Mutating a nanobody against an epimerase/dehydratase

The target, from an NAD-dependent epimerase/dehydratase family protein of Sphingobacteriaceae: MMKQTYAILGGTGHIGSVLSDLLLKANMQVTTIGQNADKQKQWIAKGAHYEIADILDSEKLHSIFRKADRIFILNPPADP

The starting nanobody: EVQLLESGGGLVQPGGSLRLSCAASGRTDSIYSIGWFRQAPGKGREFVATILWGARFTYYGDSVKGRFTISRDNSKNTAYLQMNSLRAEDTAVYYCAADSSRLIEILTPDGYDYWGQGTQVTVSS

In silico complex, binder last:
């Protein structure tokens, strides 16, 4: 079976990390996307790709998302 | 709770333009994202574009990127799909969809909670 590739914006937060972990355990290719560079090493150690971006980083997100079969977004806080 | 009403479909020649509208009503303060999907006869609903209400993030399907633009008017709770350089393969019923969840899978219809009735777009010479 072909592995599916997932991109998860907000994937290093509380809810997003649970989703990312479950997909890695299901032997999927996972790119987690977050703003905290300090988390890169731990996600790479779990077998994930890690990208630093937020929802406003439109061009970088498009480049990441084009490679994915499925795209999950944990909706950001509403604009203040 | 949320109702969506599409408008702006019609018949147009190849190379032409149309602007679709998606008017949202009801509990619109709970909408996180609005997307457009399209369905040609005998096919499933194909992702076209999405916009996140609070972040102004937009994303497009590969077949429409560069030709279609999604936008919104916050004062009218309305999203728009500007369709330029239309082709015969763009012929479909276009549906707007909305999600009120904190987690959305944006590329599939299952990621969206609310749907309009659809508007027909026909591109023919």
């Amino acid at each position: 079976m072909m592995k599916q590739t997932y991109a998860i914006l907000g994937g290093t937060g509380h809810i997003g990390s649970v989703l990312s972990d479950l997909l890695l355990k299901a032997n999927m290719q996972v790119t987690t996307i977050g703003q905290n560079a300090d988390k890169q090493k731990q996600w790479i150690a779990k077998g994930a790709h890690y990208e630093i971006a937020d929802i406003l980083d439109s061009e970088k997100l498009h480049s990441i998302f084009r490679k994915a079969d499925r795209i999950f977004i944990l909706n950001p806080p509403a604009d203040p | 709770e949320v109702q969506l009403l599409e408008s702006g479909g019609g018949l147009v020649q190849p190379g032409g333009s149309l602007r679709l509208s998606c008017a949202a009503s009801g509990r619109t303060d709970s909408i996180y994202s609005i997307g457009w999907f399209r369905q040609a006869p005998g096919k499933g609903r194909e992702f076209v574009a999405t916009i996140l209400w609070g972040a102004r993030f937009t994303y497009y399907g590969d077949s429409v990127k560069g030709r279609f633009t999604i936008s919104r008017d916050n004062s009218k709770n309305t999203a728009y799909l500007q369709m330029n350089s239309l082709r015969a393969e763009d012929t479909a019923v276009y549906y707007c969809a909305a999600d009120s969840s904190r987690l959305i899978e944006i590329l599939t219809p299952d990621g969206y909670d609310y749907w309009g009735q659809g508007t027909q777009v026909t591109v023919s010479s």

The site centers on a target strand, R70 to L74. The binder's CDR3 pairs with it through backbone hydrogen bonds, while CDR2 covers nearby I55, L61, H62 and F65. Numbering is sequential along each chain, not by an antibody scheme.

All structures and mutation effects here are inferred from computer predictions, not measured. Each mutant is compared with the current lead, initially the starting nanobody.

Does R102Y with E105Y damage the interface? Yes, predicted binding suffers badly. In CDR3, R102 makes a backbone hydrogen bond with target N75, and E105 lies against target R70 and F72. The mutant cannot be placed reliably, and neither tyrosine can be singled out.

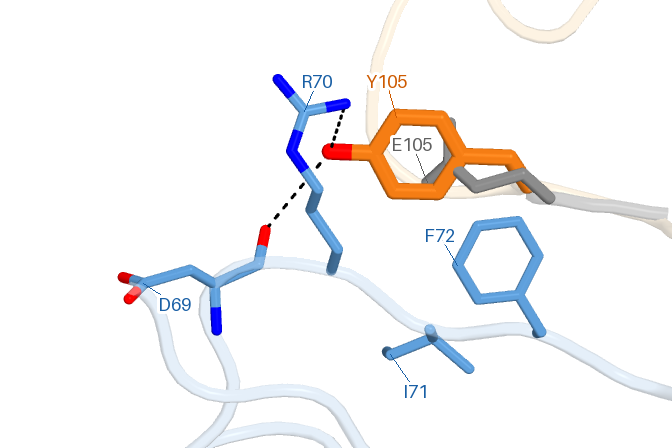
E105Y near target R70 and F72, with the old side chain gray, the new one orange and target residues blue. These views use one predicted model apiece and draw its polar contacts as dashes; the text goes by what most predictions agree on, which may be fewer bonds.

Does Y32F improve binding? No, it is predicted to be roughly neutral. This CDR1 ring goes from grazing target P76 to resting on N75, so its hydroxyl seems dispensable.

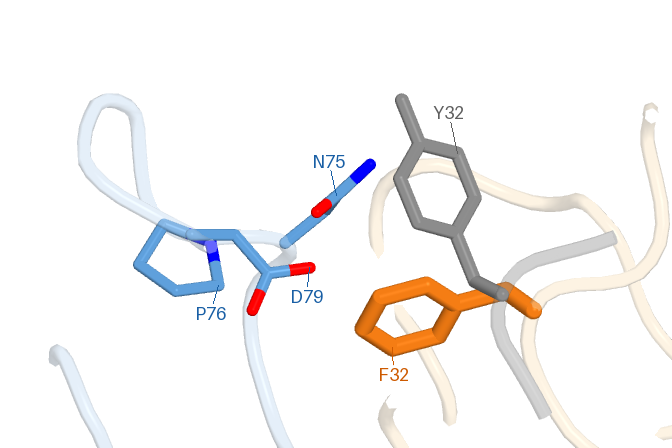
Y32F near target N75 and P76.

Does the I106F mutant bind less well than the current lead? Yes, the model favors it less. CDR3's I106 pairs with the backbone of target I71 and touches I71 and I73. Phenylalanine leaves the binding mode uncertain, perhaps because its ring is too bulky there.

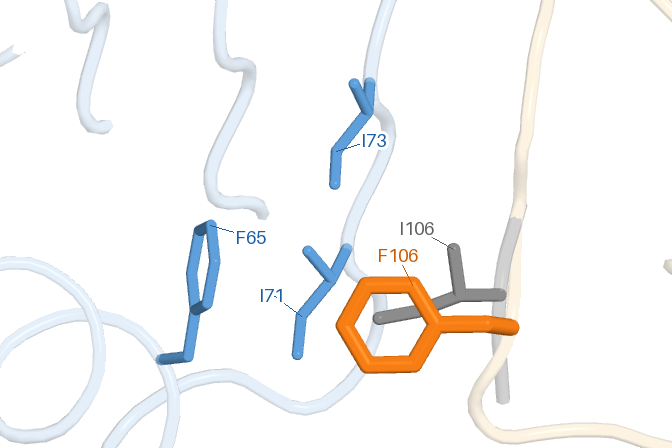
I106F near target F65, I71 and I73.

How does the A55Y mutant compare? Its predicted binding is about the same. Alanine at this CDR2 position has no lasting contact, whereas tyrosine reaches target I55 and P77. Binder F57 loses target I73, possibly offsetting the gain.

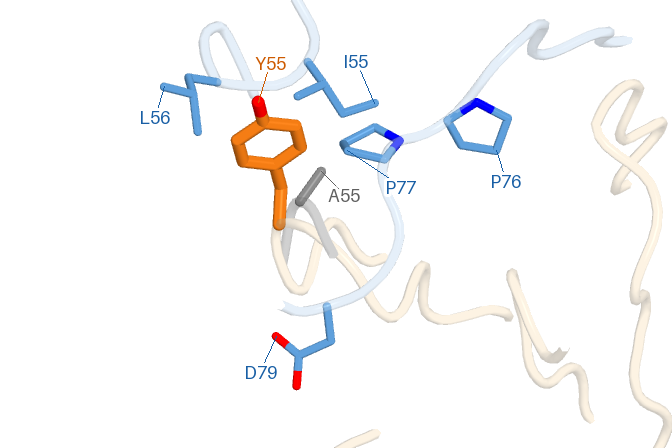
A55Y near target I55 and P77.

Does I104L harm the interface? No, it likely benefits binding, and the mutant becomes the current lead. Both CDR3 side chains touch target I73, and the backbone bond to it persists. The contacts do not explain the gain, though leucine's branching farther from the backbone may fit better.

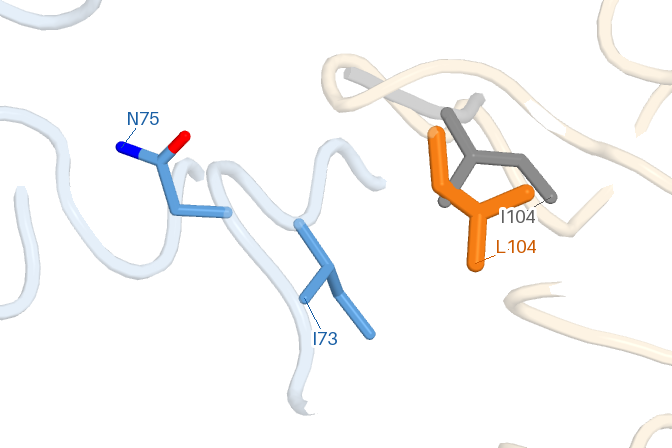
I104L near target I73 and N75.

Does G54V strengthen binding? No, the prediction hardly moves. CDR2's glycine skims the target's P77 to P80 loop. Valine settles against A78 there, but binder framework residue R72 loses its salt bridge to target D79.

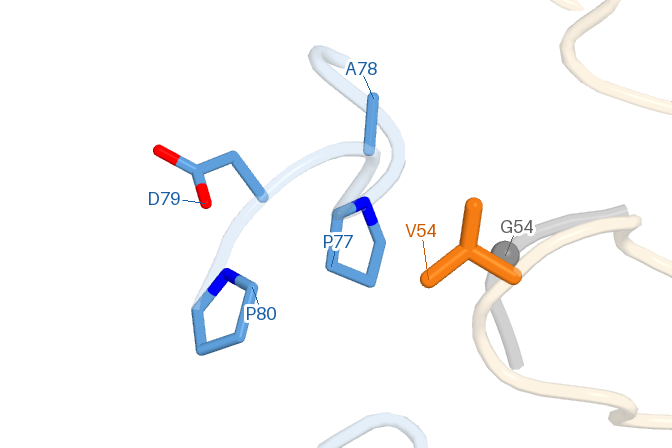
G54V near target P77, A78, D79 and P80.

Is D99S with T108R a weaker binder? No, it is predicted to bind better and becomes the current lead. CDR3 position 99 makes no consistent target contact either way. Unlike threonine, R108 lies against target R70, despite their like charges, and binder L104 gains target P76. This mutant alone cannot divide the credit.

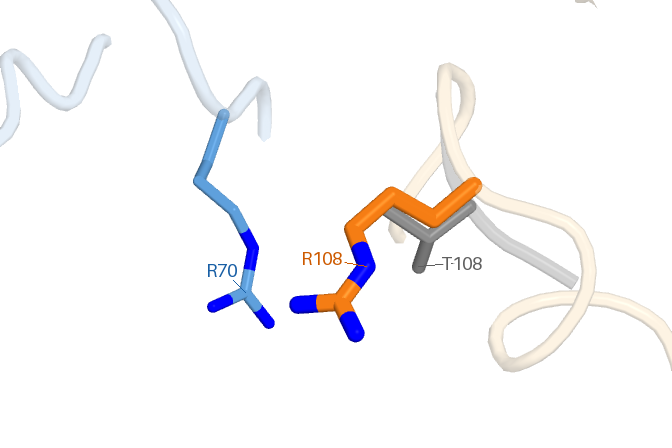
T108R near target R70.

How does Y59R with L104F fare? It is expected to bind far more weakly. In CDR2, arginine still hydrogen-bonds to the target backbone but gives up tyrosine's packing on target H62, F65 and I71. F104 keeps leucine's contacts, while binder L52 and F57 lose target I55. The missing tyrosine ring is a plausible cause, but F104 may contribute.

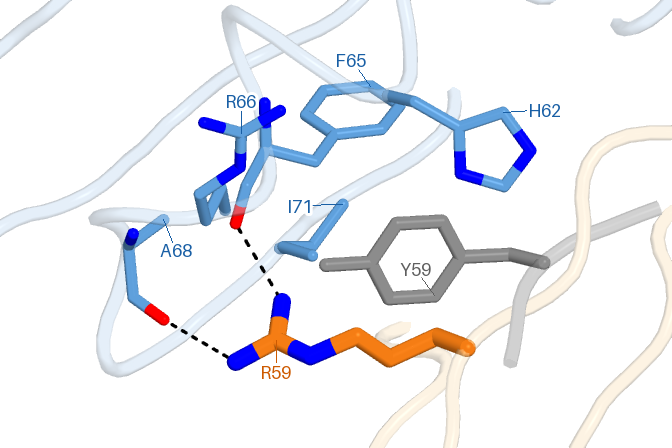
Y59R near target H62, F65 and I71.

Does W53L hurt the interface? No, binding likely improves, and this becomes the current lead. Both residues at this CDR2 position rest on target D79. The large ring is apparently unnecessary, though the contacts do not show why leucine does better.

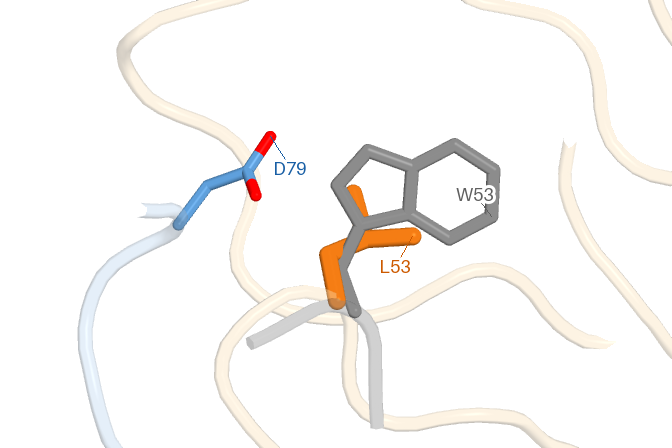
W53L near target D79.

Does L52D with G54T improve binding? No, predicted binding worsens. CDR2's L52 sits on target I55 and I73, whereas aspartate loses I55 and only brushes I73. T54 gains target P76, but binder T58 loses its hydrogen bond to target H62. A charge probably suits this hydrophobic patch poorly, although the two mutations are not separated.

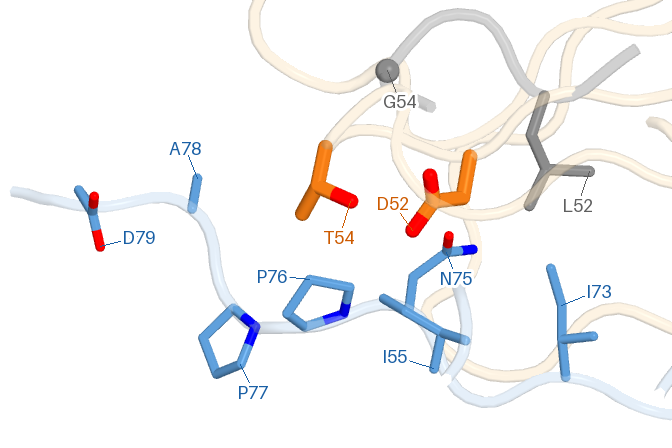
L52D and G54T near target I55, I73 and P76.

Does the L52G mutant bind less well? Yes, in the model it does. Glycine has no side chain to cover target I55 and I73, and the T58 bond to target H62 again disappears. Removing leucine is therefore costly even without adding a charge.

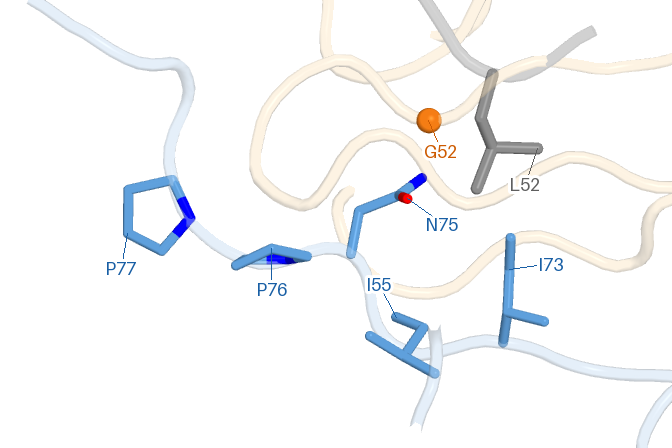
L52G near target I55 and I73.

How does L104A compare with the current lead? Predicted binding is much weaker. Alanine keeps the backbone bond to target I73 but loses the packing on I73 and P76, and binder L103 comes off target F72. Backbone pairing seems to need a substantial side chain beside it.

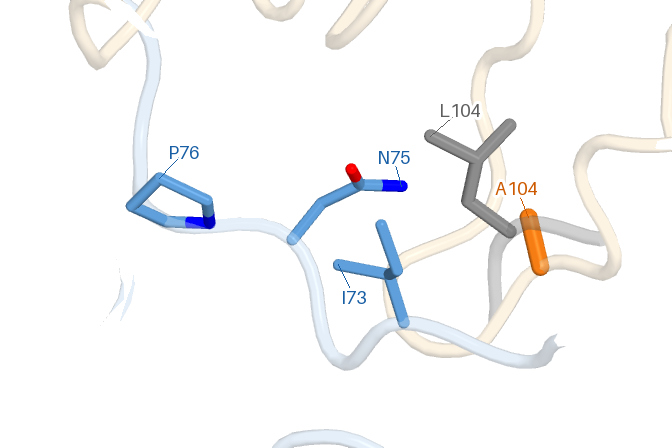
L104A near target I73 and P76.

Does L52A damage the interface? Yes, binding likely suffers. Alanine scarcely reaches target I73, and the binder shifts, with L53 moving onto target I55 and I73. That replacement is apparently not enough, and binder F57 loses target I55.

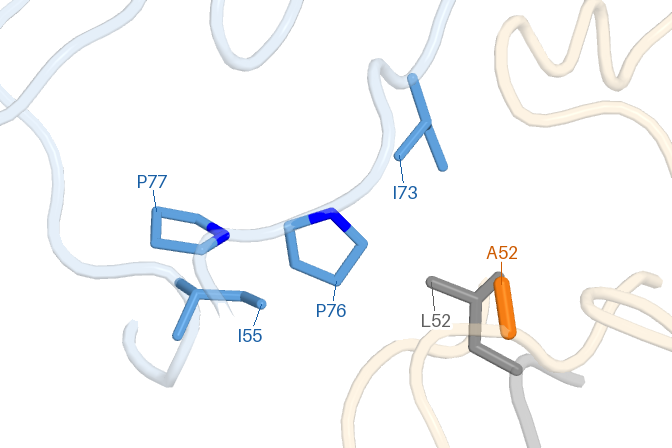
L52A near target I55 and I73.

Does F57S with E105L help binding? No, the prediction is far worse, with no dependable binding arrangement. Serine removes the CDR2 ring covering target I55, L61 and F65, and leucine cannot form E105's salt bridge with target R70. Either loss could be responsible.

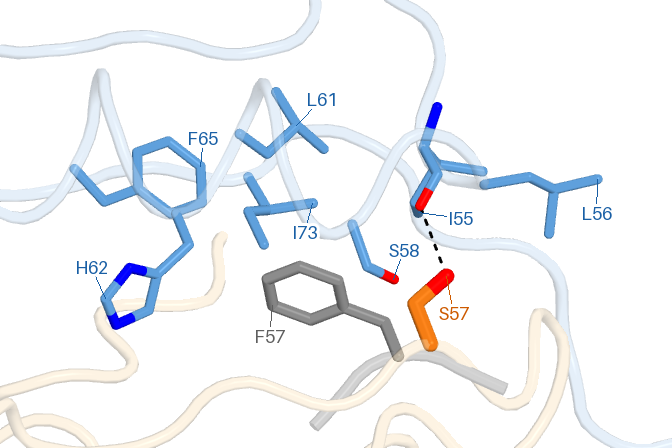
F57S near target I55, L61 and F65.

Is E105D with L107I a weaker binder than the current lead? Yes, it is predicted to be. In CDR3, D105 retains the salt bridge to target R70 and contact with F72, and I107 still touches target I71. The contacts leave the decline unexplained, but shorter reach or altered branching may matter.

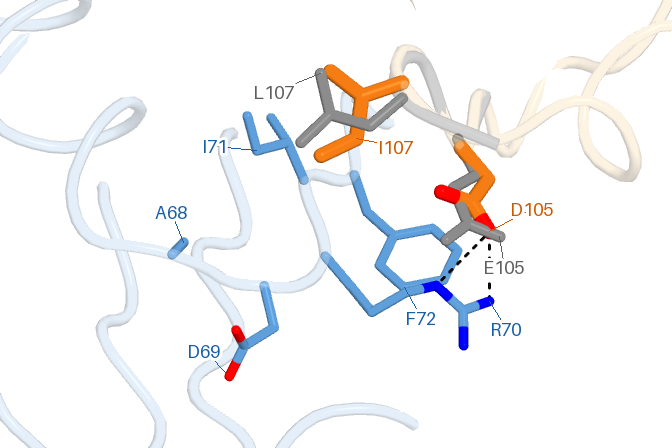
E105D and L107I near target R70, I71 and F72.

How does the G54Q mutant fare? Its modelled binding is weaker. Glutamine only grazes target P77 and D79, adding a long polar side chain without a firm contact. Since valine is tolerated on an earlier lead, having a side chain is probably not itself the problem.

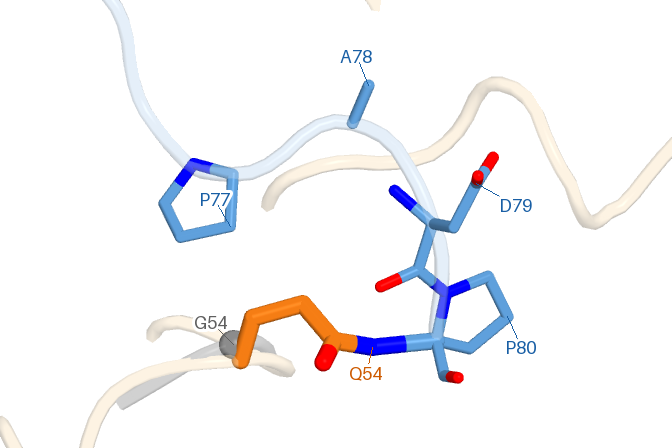
G54Q near target P77 and D79.

Does R108T harm the interface? Yes, predicted binding falls. Restoring threonine removes the contact with target R70, and binder L52 and L104 lose target I55 and I73, respectively. Because S99 remains, this suggests that arginine contributed to the earlier double mutant's gain.

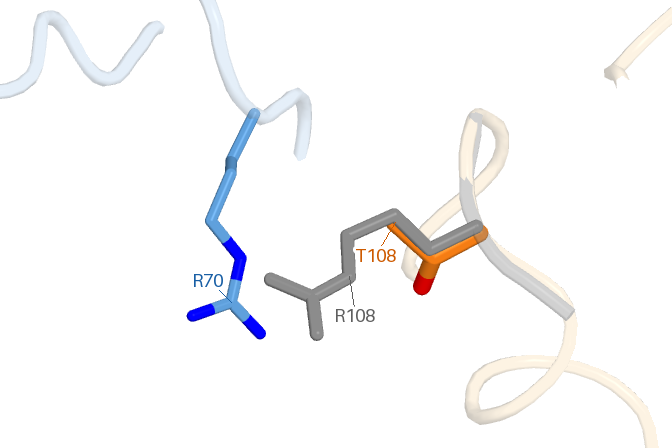
R108T near target R70.

Does R102S with R108F improve binding? No, it is expected to weaken it. S102 keeps the backbone bond to target N75, and F108 lies against target R70 without the like charge. With those contacts preserved, the reason is unclear, and either lost arginine could matter.

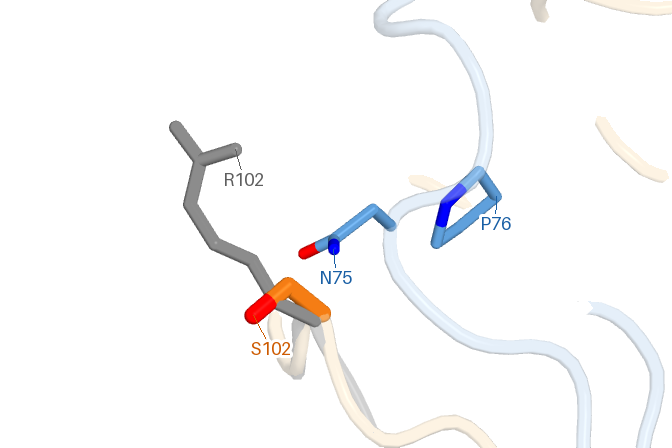
R102S near target N75 and P76.

Does G54N with L103W bind less well? Yes, according to the model. N54 hydrogen-bonds to the backbone of target P77, and W103 extends beyond leucine's target partners, F72 and L74, to I8, I15, G16, L19 and I73. Yet binder L52 loses target I55, and T58 loses target H62. One or both larger residues may displace CDR2.

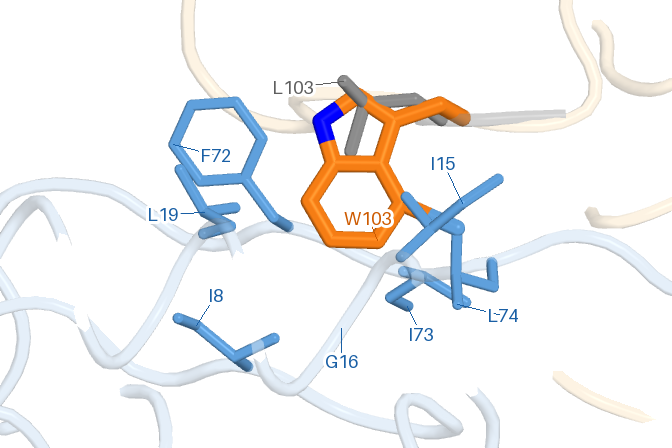
L103W near target I15, L19, F72 and L74.

The best design overall carries W53L, D99S, I104L and T108R. Its interface is confidently modelled, and it is predicted to bind far better than the starting nanobody.

Its sequence: EVQLLESGGGLVQPGGSLRLSCAASGRTDSIYSIGWFRQAPGKGREFVATILLGARFTYYGDSVKGRFTISRDNSKNTAYLQMNSLRAEDTAVYYCAASSSRLLEILRPDGYDYWGQGTQVTVSS

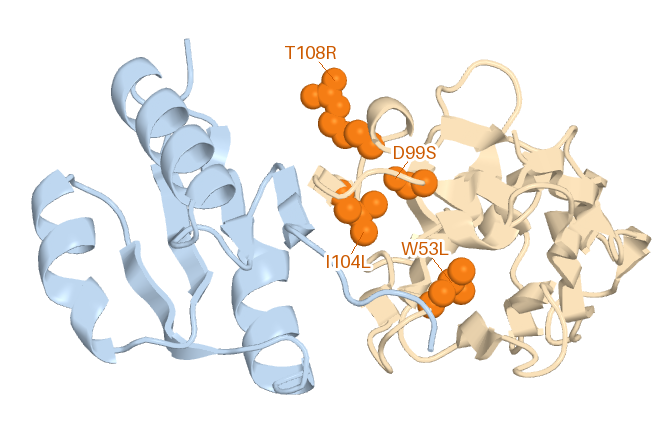
The final complex, with the target pale blue, the binder pale orange and the mutated side chains as orange spheres.

The predictions favor a binder whose CDR3 backbone, at positions 102, 104 and 106, pairs with target N75, I73 and I71. Aliphatic side chains support that pairing: leucine at 104 does better than isoleucine and far better than alanine, and isoleucine at 106 beats phenylalanine. Arginine at 108 is favored over threonine despite neighboring target R70. E105, which forms a salt bridge with R70, is worth keeping, though it is only ever changed alongside another residue.

In CDR2, the predictions favor leucine at 52, covering target I55 and I73, and leucine over tryptophan at 53. The rings of F57 and Y59 around target F65 also appear valuable, again on evidence from double mutants. Positions 32 and 55 tolerate the aromatic substitutions tried. Avoid shrinking 52 or 104, placing glutamine at 54, or assuming that more contacts mean better predicted binding.